Stepwise mutation of a nanobody against an MmcQ/YjbR family protein

The target is an MmcQ/YjbR family DNA-binding protein from Rikenellaceae: MDILDLREYVLSLPRAEETTPFDDATIVYKIAGKWFMVVDVEDLSHIVIHHPVERGIALRDEWREIVPAWHFNKRYWSSVRLDGDLPEAVVRELIRESYIFTIRHNVTPKARREELLRGAEIVAN

The starting nanobody, numbered sequentially along its chain, is: QVQLVESGGGLVQVGGSLRLSCVVSGSVSRIILMGWYRQAPGKRREMVADILSNGLTFYAGSVKGRFTISRDNAKKTSYLQMNNVKPEDTGVYYCRLLSGSEYWGQGTQVTVSS

The predicted pose of the binder on its target:
Amino acid sequence: MDILDLREYVLSLPRAEETTPFDDATIVYKIAGKWFMVVDVEDLSHIVIHHPVERGIALRDEWREIVPAWHFNKRYWSSVRLDGDLPEAVVRELIRESYIFTIRHNVTPKARREELLRGAEIVAN
Amino acid sequence: QVQLVESGGGLVQVGGSLRLSCVVSGSVSRIILMGWYRQAPGKRREMVADILSNGLTFYAGSVKGRFTISRDNAKKTSYLQMNNVKPEDTGVYYCRLLSGSEYWGQGTQVTVSS
Repeated sequence: MDILDLREYVLSLPRAEETTPFDDATIVYKIAGKWFMVVDVEDLSHIVIHHPVERGIALRDEWREIVPAWHFNKRYWSSVRLDGDLPEAVVRELIRESYIFTIRHNVTPKARREELLRGAEIVAN
Repeated sequence: QVQLVESGGGLVQVGGSLRLSCVVSGSVSRIILMGWYRQAPGKRREMVADILSNGLTFYAGSVKGRFTISRDNAKKTSYLQMNNVKPEDTGVYYCRLLSGSEYWGQGTQVTVSS
């Protein structure tokens, strides 16, 4: 699975921002200042994504490539391996789900959240 | 305080070559990404090429195989080698930097003449 194609996809999401908030090799993708995907430039074999608790349980049960994210709240964050058998289409959908979940769960105020969700539906269609 | 200074822009004939440079001055954190974007009149600014601190490169499909990005970490400099240029490569080229924050240069004009 090609990290170059995934980066292009992430940056196609409306108002997604690519940031380096730390003094290390961590890239954090944000929507309205809220984290939805994390990449370590020194280990491109996996990405970290955001999800509802129940979705994370289901994903880890279904896919051996999906495990709790170390150094994150494991209830809401999973590490997704890119060097296994996980289809690229699944990974793209998980990135989109992470982006949408982050808007719905973390973005305030409500009016801002609704604006962003309308933009995301346009791209999804 | 932090400044990105582009150079090397100008007039180039179709099929020719040009090399852009971006020098970072001032105190910055570790430079994770250096890149080049471009904007033609009436169009949106678009990514051209990016290079990560580990040497991994990304290219827009329209420049792949013709342009090469590189970086010299000791000099805090990125280079864009533009080969086999086309009229559609005309525009203002902006240097971009990710280093704790996002920084942009003021831009350098590239004009491809037939």

All structures and outcomes described here come from computation, and none has been measured in the laboratory.

1. What happens when the nanobody's Ile32, in CDR1, is mutated to Val? Predicted affinity is higher, and this variant becomes the current lead. Ile32 rests against the target's Thr20 and Ile27, while Val32 keeps both contacts and adds Ala25. Valine is just as branched near the backbone but one carbon smaller, which may let the loop settle more closely onto this patch.

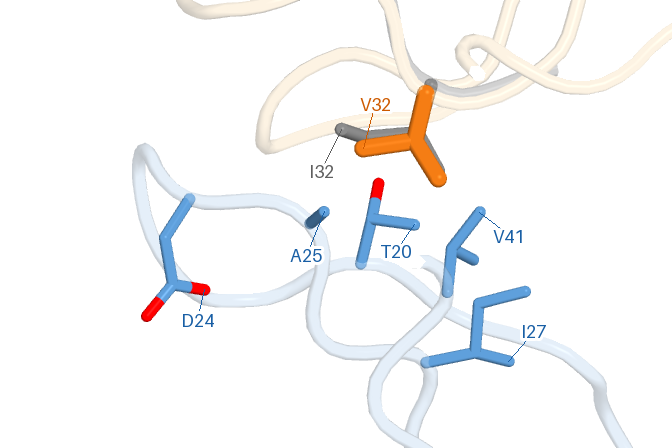
Ile32 to Val beside target Thr20, Asp24, Ala25, Ile27 and Val41, with the old side chain in gray, the new one in orange and target residues in blue. Only one of the repeated predictions is pictured each time, with dashes for its possible hydrogen bonds; only those that persist from model to model count as bonds in the text.

2. How does the lead respond to Asp50 to Glu together with Ser53 to Glu, both in CDR2? Predicted affinity is far lower, and the pair is dropped. Asp50 forms a salt bridge with the target's Arg7, and Ser53 only grazes its Ala25 and Val41. The variant cannot be placed on the target with confidence, so its contacts are unknown. A longer acid might misalign the bridge, or a new charge might be unwelcome beside nonpolar residues, but the two effects cannot be separated.

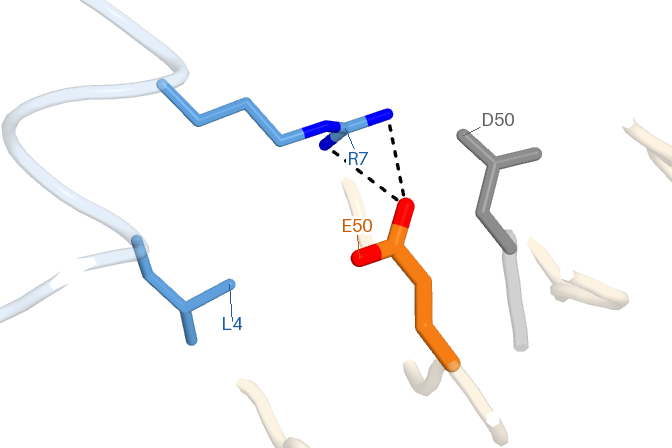
Asp50 to Glu, shown with target Leu4 and Arg7.

3. Suppose we mutate only Phe58 to Gln, in CDR2? This is predicted to impair binding, so the lead keeps Phe58. Its ring lies against Leu4 and Arg7 on a target helix, whereas glutamine makes hydrogen bonds to the Leu4 backbone and to Arg7. In this setting the polar bonds apparently fail to repay the loss of a broad nonpolar contact.

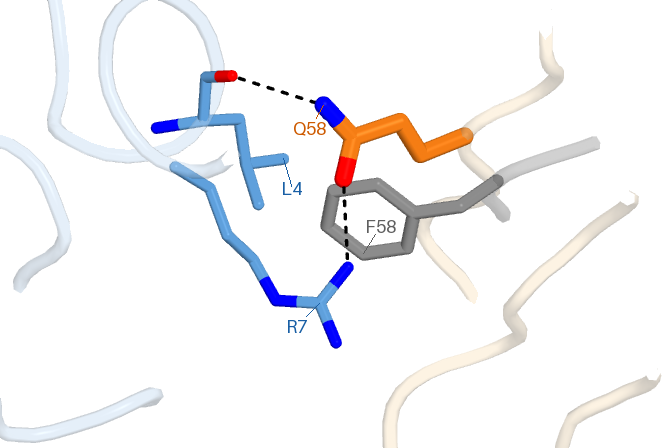
Phe58 to Gln, shown with target Leu4 and Arg7.

4. What about Leu33 to Pro in CDR1, combined with Ser99 to Arg in CDR3? Together they are predicted to impair binding severely, and neither is kept. In the lead, Leu33 brushes the target's Arg7 and Glu18, and Ser99 donates or accepts a backbone hydrogen bond with its Thr20. No reliable complex emerges for the variant. Proline restricts the backbone and arginine adds bulk and charge, so either could be responsible.

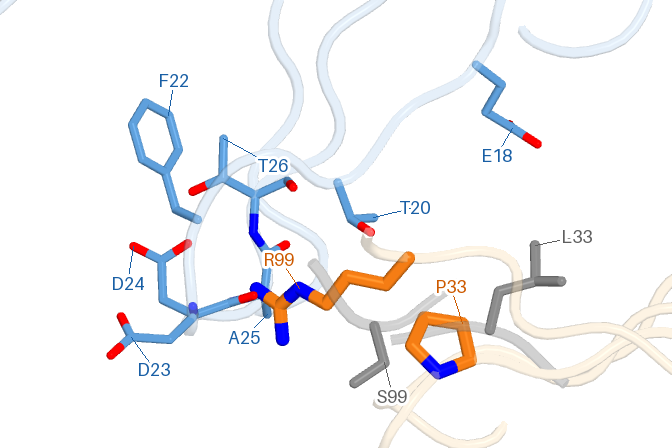
Leu33 to Pro and Ser99 to Arg, laid onto the earlier design's pose, with target Glu18, Thr20 and the stretch from Phe22 to Thr26.

5. Where does Arg30 to Ser, in CDR1, take us? To a lower predicted affinity, so Arg30 stays. The arginine lies along the target's Asp24 and Ala25 and forms a salt bridge with Glu42. Serine loses all of this and merely skims the target's Asp23. A long, positive side chain seems well suited to such an acidic stretch of surface.

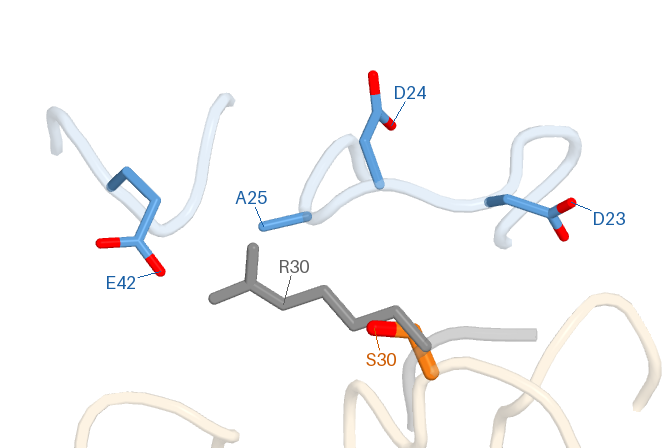
Arg30 to Ser, shown with target Asp23, Asp24, Ala25 and Glu42.

6. What follows from Leu98 to Ile, in CDR3? Predicted affinity is much lower, and the lead is unchanged. Leu98 sits against the target's Glu18 and Thr20, but with isoleucine the binding arrangement becomes uncertain. The two side chains have the same atoms, which points to shape: branching next to the backbone may disturb the fit or the course of the loop.

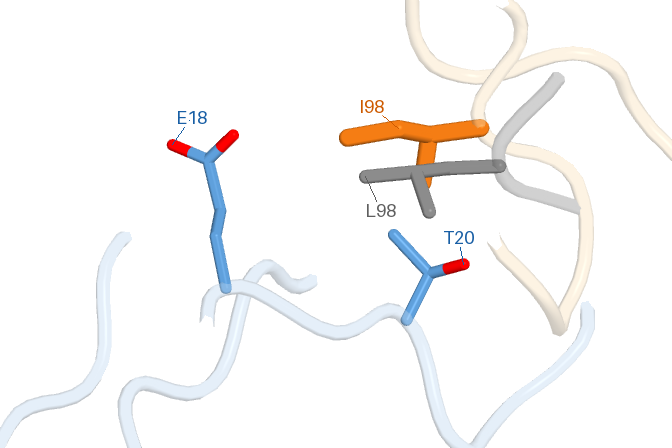
Leu98 to Ile, shown with target Glu18 and Thr20.

7. And Ser99 to Arg on its own? It is predicted to impair binding heavily and is set aside. The lead's backbone hydrogen bond from position 99 to the target's Thr20 gives way to a complex that cannot be modelled confidently. Perhaps the loop has no room for so large a residue. This mutation alone could account for step 4, which leaves the effect of Pro33 unknown.

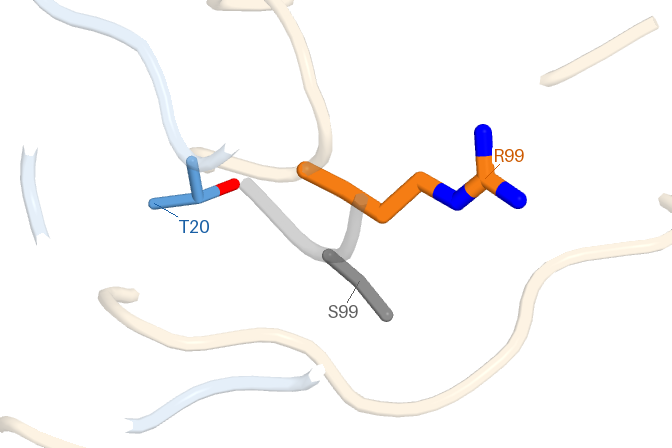
Ser99 to Arg, shown with target Thr20.

8. What does Leu33 to Ile do in CDR1? This mutation is predicted to improve binding, and it joins Val32 in the current lead. Where leucine only brushes the target's Arg7 and Glu18, isoleucine makes a firmer contact with Glu18. That closer fit may explain the gain, which comes even though the nanobody's Ser99 loses its backbone hydrogen bond to target Thr20. Compare step 6: the same exchange has opposite effects at two positions.

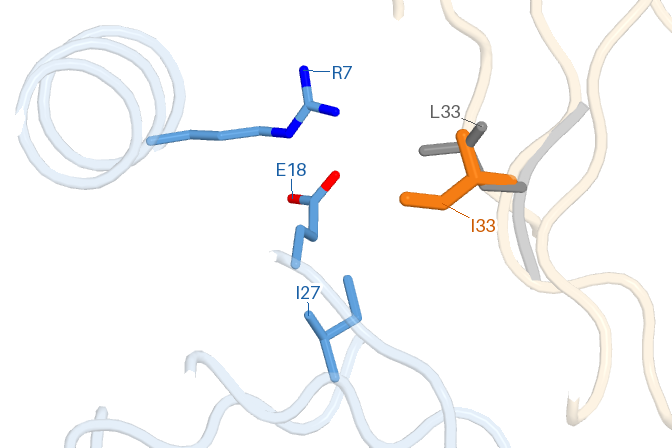
Leu33 to Ile, shown with target Arg7, Glu18 and Ile27.

9. How do Val32 to Pro and Ile33 to Leu fare together in CDR1? Predicted affinity is sharply lower, so Val32 and Ile33 remain. In the lead, Val32 meets the target's Thr20, Ala25 and Ile27, and Ile33 meets Glu18, but the variant has no dependable position on the target. Since earlier leads accommodate Leu33, suspicion falls mainly on the proline, which removes a backbone hydrogen bond donor and may reshape the loop.

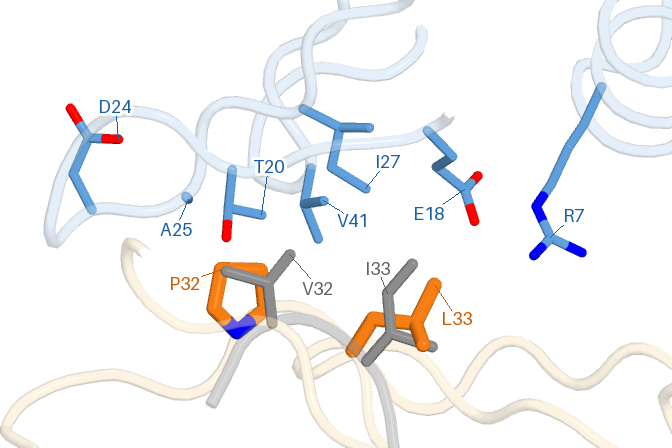
Val32 to Pro and Ile33 to Leu, shown with target Arg7, Glu18, Thr20, Asp24, Ala25, Ile27 and Val41.

10. What if Leu52 to Phe is paired with Phe58 to Gln in CDR2? Predicted affinity is far higher, and both mutations enter the current lead. Leu52 packs only against the target's Val41, whereas Phe52 spans Leu4, Arg7, Ile27 and Val41. Gln58 makes the same hydrogen bonds as in step 3, to the target's Leu4 backbone and Arg7, and now also rests on Leu4. The bond from the nanobody's Ser99 backbone to target Thr20 returns too. Because Gln58 alone was unfavorable, a plausible reading is that Phe52 takes over the nonpolar contact and lets glutamine contribute polar bonds. Phe52 is not tested alone, however, so the gain belongs to the pair.

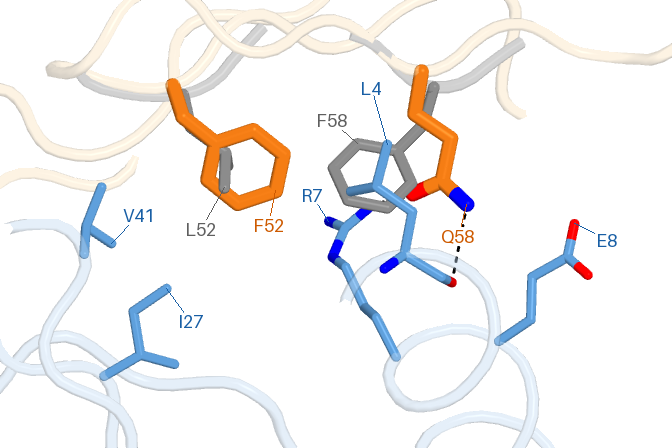
Leu52 to Phe and Phe58 to Gln, shown with target Leu4, Arg7, Glu8, Ile27 and Val41.

11. What comes of Phe52 to Tyr along with Ser53 to Leu, in the same loop? The combination is predicted to impair binding greatly and is not carried forward. Tyr52 keeps the target's Leu4 and Val41 and hydrogen bonds to Arg7, but loses Ile27. Leu53 only grazes target Ala25, adding nothing over serine. Elsewhere, the nanobody's Val32 loses target Ala25, and its Ser99 loses the bond to Thr20. The hydroxyl or the bulkier leucine may be shifting the whole interface.

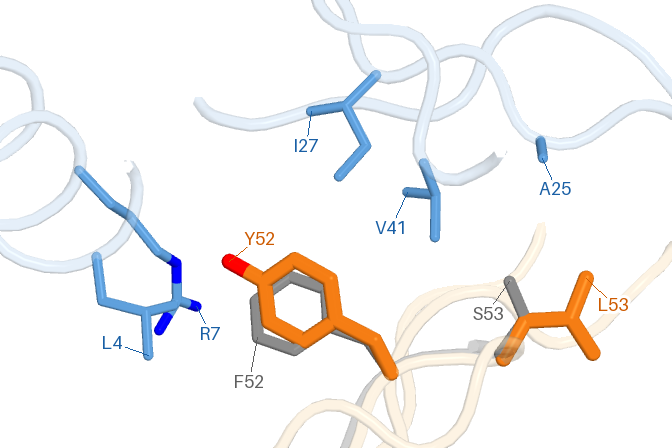
Phe52 to Tyr and Ser53 to Leu, shown with target Leu4, Arg7, Ala25, Ile27 and Val41.

12. How does the design take Leu56 to Trp, also in CDR2? Its predicted affinity is much lower, and Leu56 is retained. In the current lead the leucine has only light contact with the target's Ile3 and Leu44, while tryptophan presses against Ile3, Leu4 and Leu44. These contacts look favorable and do not explain the loss. More nonpolar contact is evidently no guarantee of a better design.

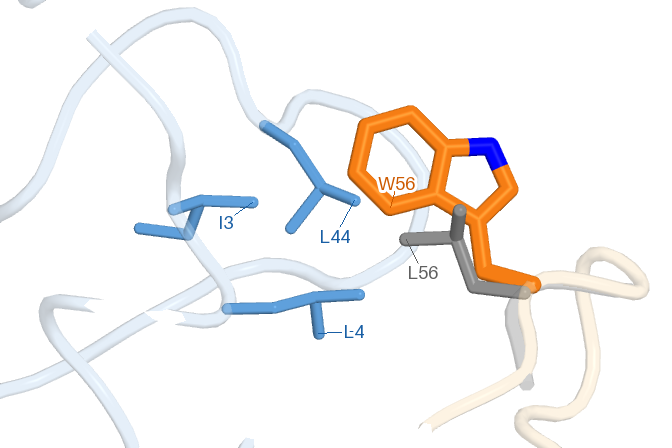
Leu56 to Trp, shown with target Ile3, Leu4 and Leu44.

13. What is the effect of Ile33 to Thr in CDR1 with Ser99 to Trp in CDR3? Binding is predicted to be badly impaired, so the lead stands. Ile33 by now lightly touches the target's Arg7, Glu18 and Ile27, and threonine retains only the slight contact with Ile27. Trp99 skims target Thr20 without the backbone hydrogen bond, and the nanobody's Val32 loses target Ala25. The result fits the idea from step 7 that bulk is unwelcome at position 99, though Thr33 may share the blame.

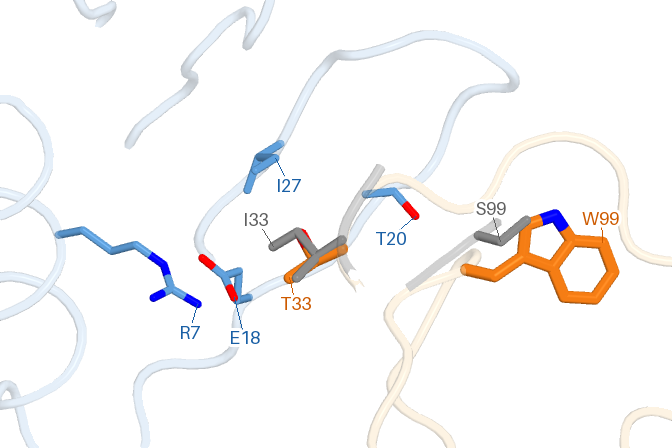
Ile33 to Thr and Ser99 to Trp, shown with target Arg7, Glu18, Thr20 and Ile27.

14. What do we get from Ser101 to Gly, in CDR3? Predicted affinity is essentially unchanged, and the lead keeps its serine. Both residues make only glancing contact with the target's Thr20, so this side chain probably contributes little to the interface.

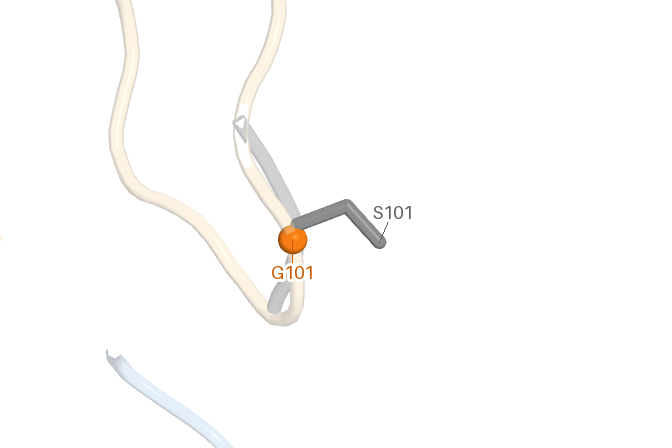
Ser101 to Gly, with no target residue close enough to be drawn.

15. How does Leu98 to Tyr play out in CDR3? It is predicted to impair binding strongly, and Leu98 stays. Tyrosine keeps leucine's contacts with the target's Glu18 and Thr20, adds Thr19, and hydrogen bonds to the Glu18 backbone. Yet the neighboring Ser99 loses its backbone bond to target Thr20. That bond is also lost in the favorable step 8, so it is unlikely to be the whole explanation. Taken with step 6, the result suggests that this site is particular about leucine's shape.

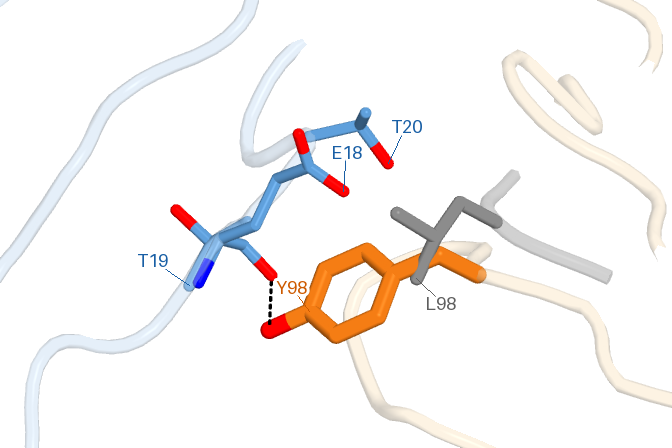
Leu98 to Tyr, shown with target Glu18, Thr19 and Thr20.

16. What happens with Val32 to Ala in CDR1 and Asn54 to Val in CDR2? Predicted affinity is lower, and neither mutation is adopted. Ala32 keeps the target's Thr20 and picks up Asp24, but gives up Ala25 and Ile27. Val54 still rests on target Val41 but cannot make asparagine's hydrogen bond to its backbone. The nanobody's Ser53 gains packing and a hydrogen bond at target Asp24, while its Arg30 loses the Glu42 salt bridge and its Ser99 loses the Thr20 bond. The losses appear to outweigh the gains, though we cannot divide them between the mutations.

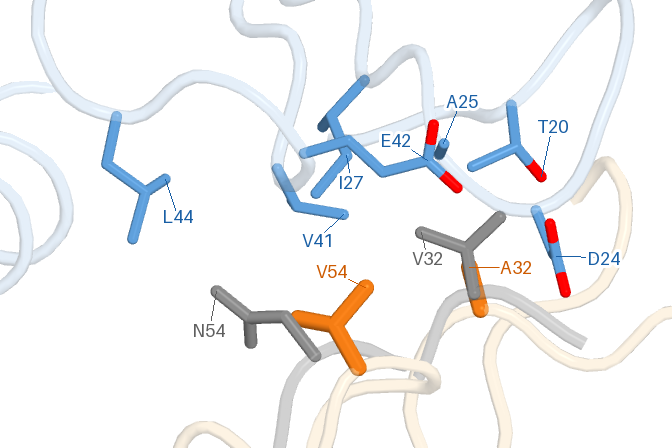
Val32 to Ala and Asn54 to Val, shown with target Thr20, Asp24, Ala25, Ile27, Val41, Glu42 and Leu44.

The best design overall is the lead from step 10, carrying Ile32 to Val, Leu33 to Ile, Leu52 to Phe and Phe58 to Gln. Its interface is modelled with confidence, and its predicted affinity is far higher than that of the starting nanobody.

Its sequence is: QVQLVESGGGLVQVGGSLRLSCVVSGSVSRIVIMGWYRQAPGKRREMVADIFSNGLTQYAGSVKGRFTISRDNAKKTSYLQMNNVKPEDTGVYYCRLLSGSEYWGQGTQVTVSS

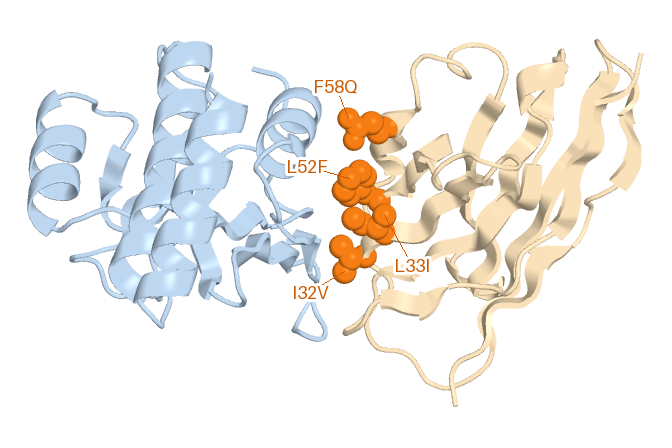
The whole final complex, with the target in pale blue, the nanobody in pale orange and the side chains that differ from the start as orange spheres.

What, then, does this target want from a binder? The predictions favor covering its Leu4, Arg7, Ile27 and Val41 with a phenylalanine at nanobody position 52, partnered by a hydrogen bonding glutamine at 58. They favor compact, branched nonpolar residues in CDR1, with valine at 32 against target Thr20, Ala25 and Ile27, and isoleucine at 33. Around these, the best design keeps the salt bridges from its Arg30 to target Glu42 and from its Asp50 to target Arg7, along with the hydrogen bond from its Asn54 to the target's Val41 backbone. In CDR3, the predictions favor leucine at 98 against target Glu18 and Thr20, followed by the small Ser99 and Gly100, whose backbones bond to Thr20.

The predictions disfavor serine at nanobody position 30, tryptophan at 56, isoleucine or tyrosine at 98, arginine at 99, and glutamine at 58 while 52 is still leucine. Proline in CDR1, larger residues at 53 and tryptophan at 99 also look risky, though they appear only in paired mutations. Throughout, a side chain that fits its site and preserves its neighbors' contacts tends to be favored over one that simply touches more of the target.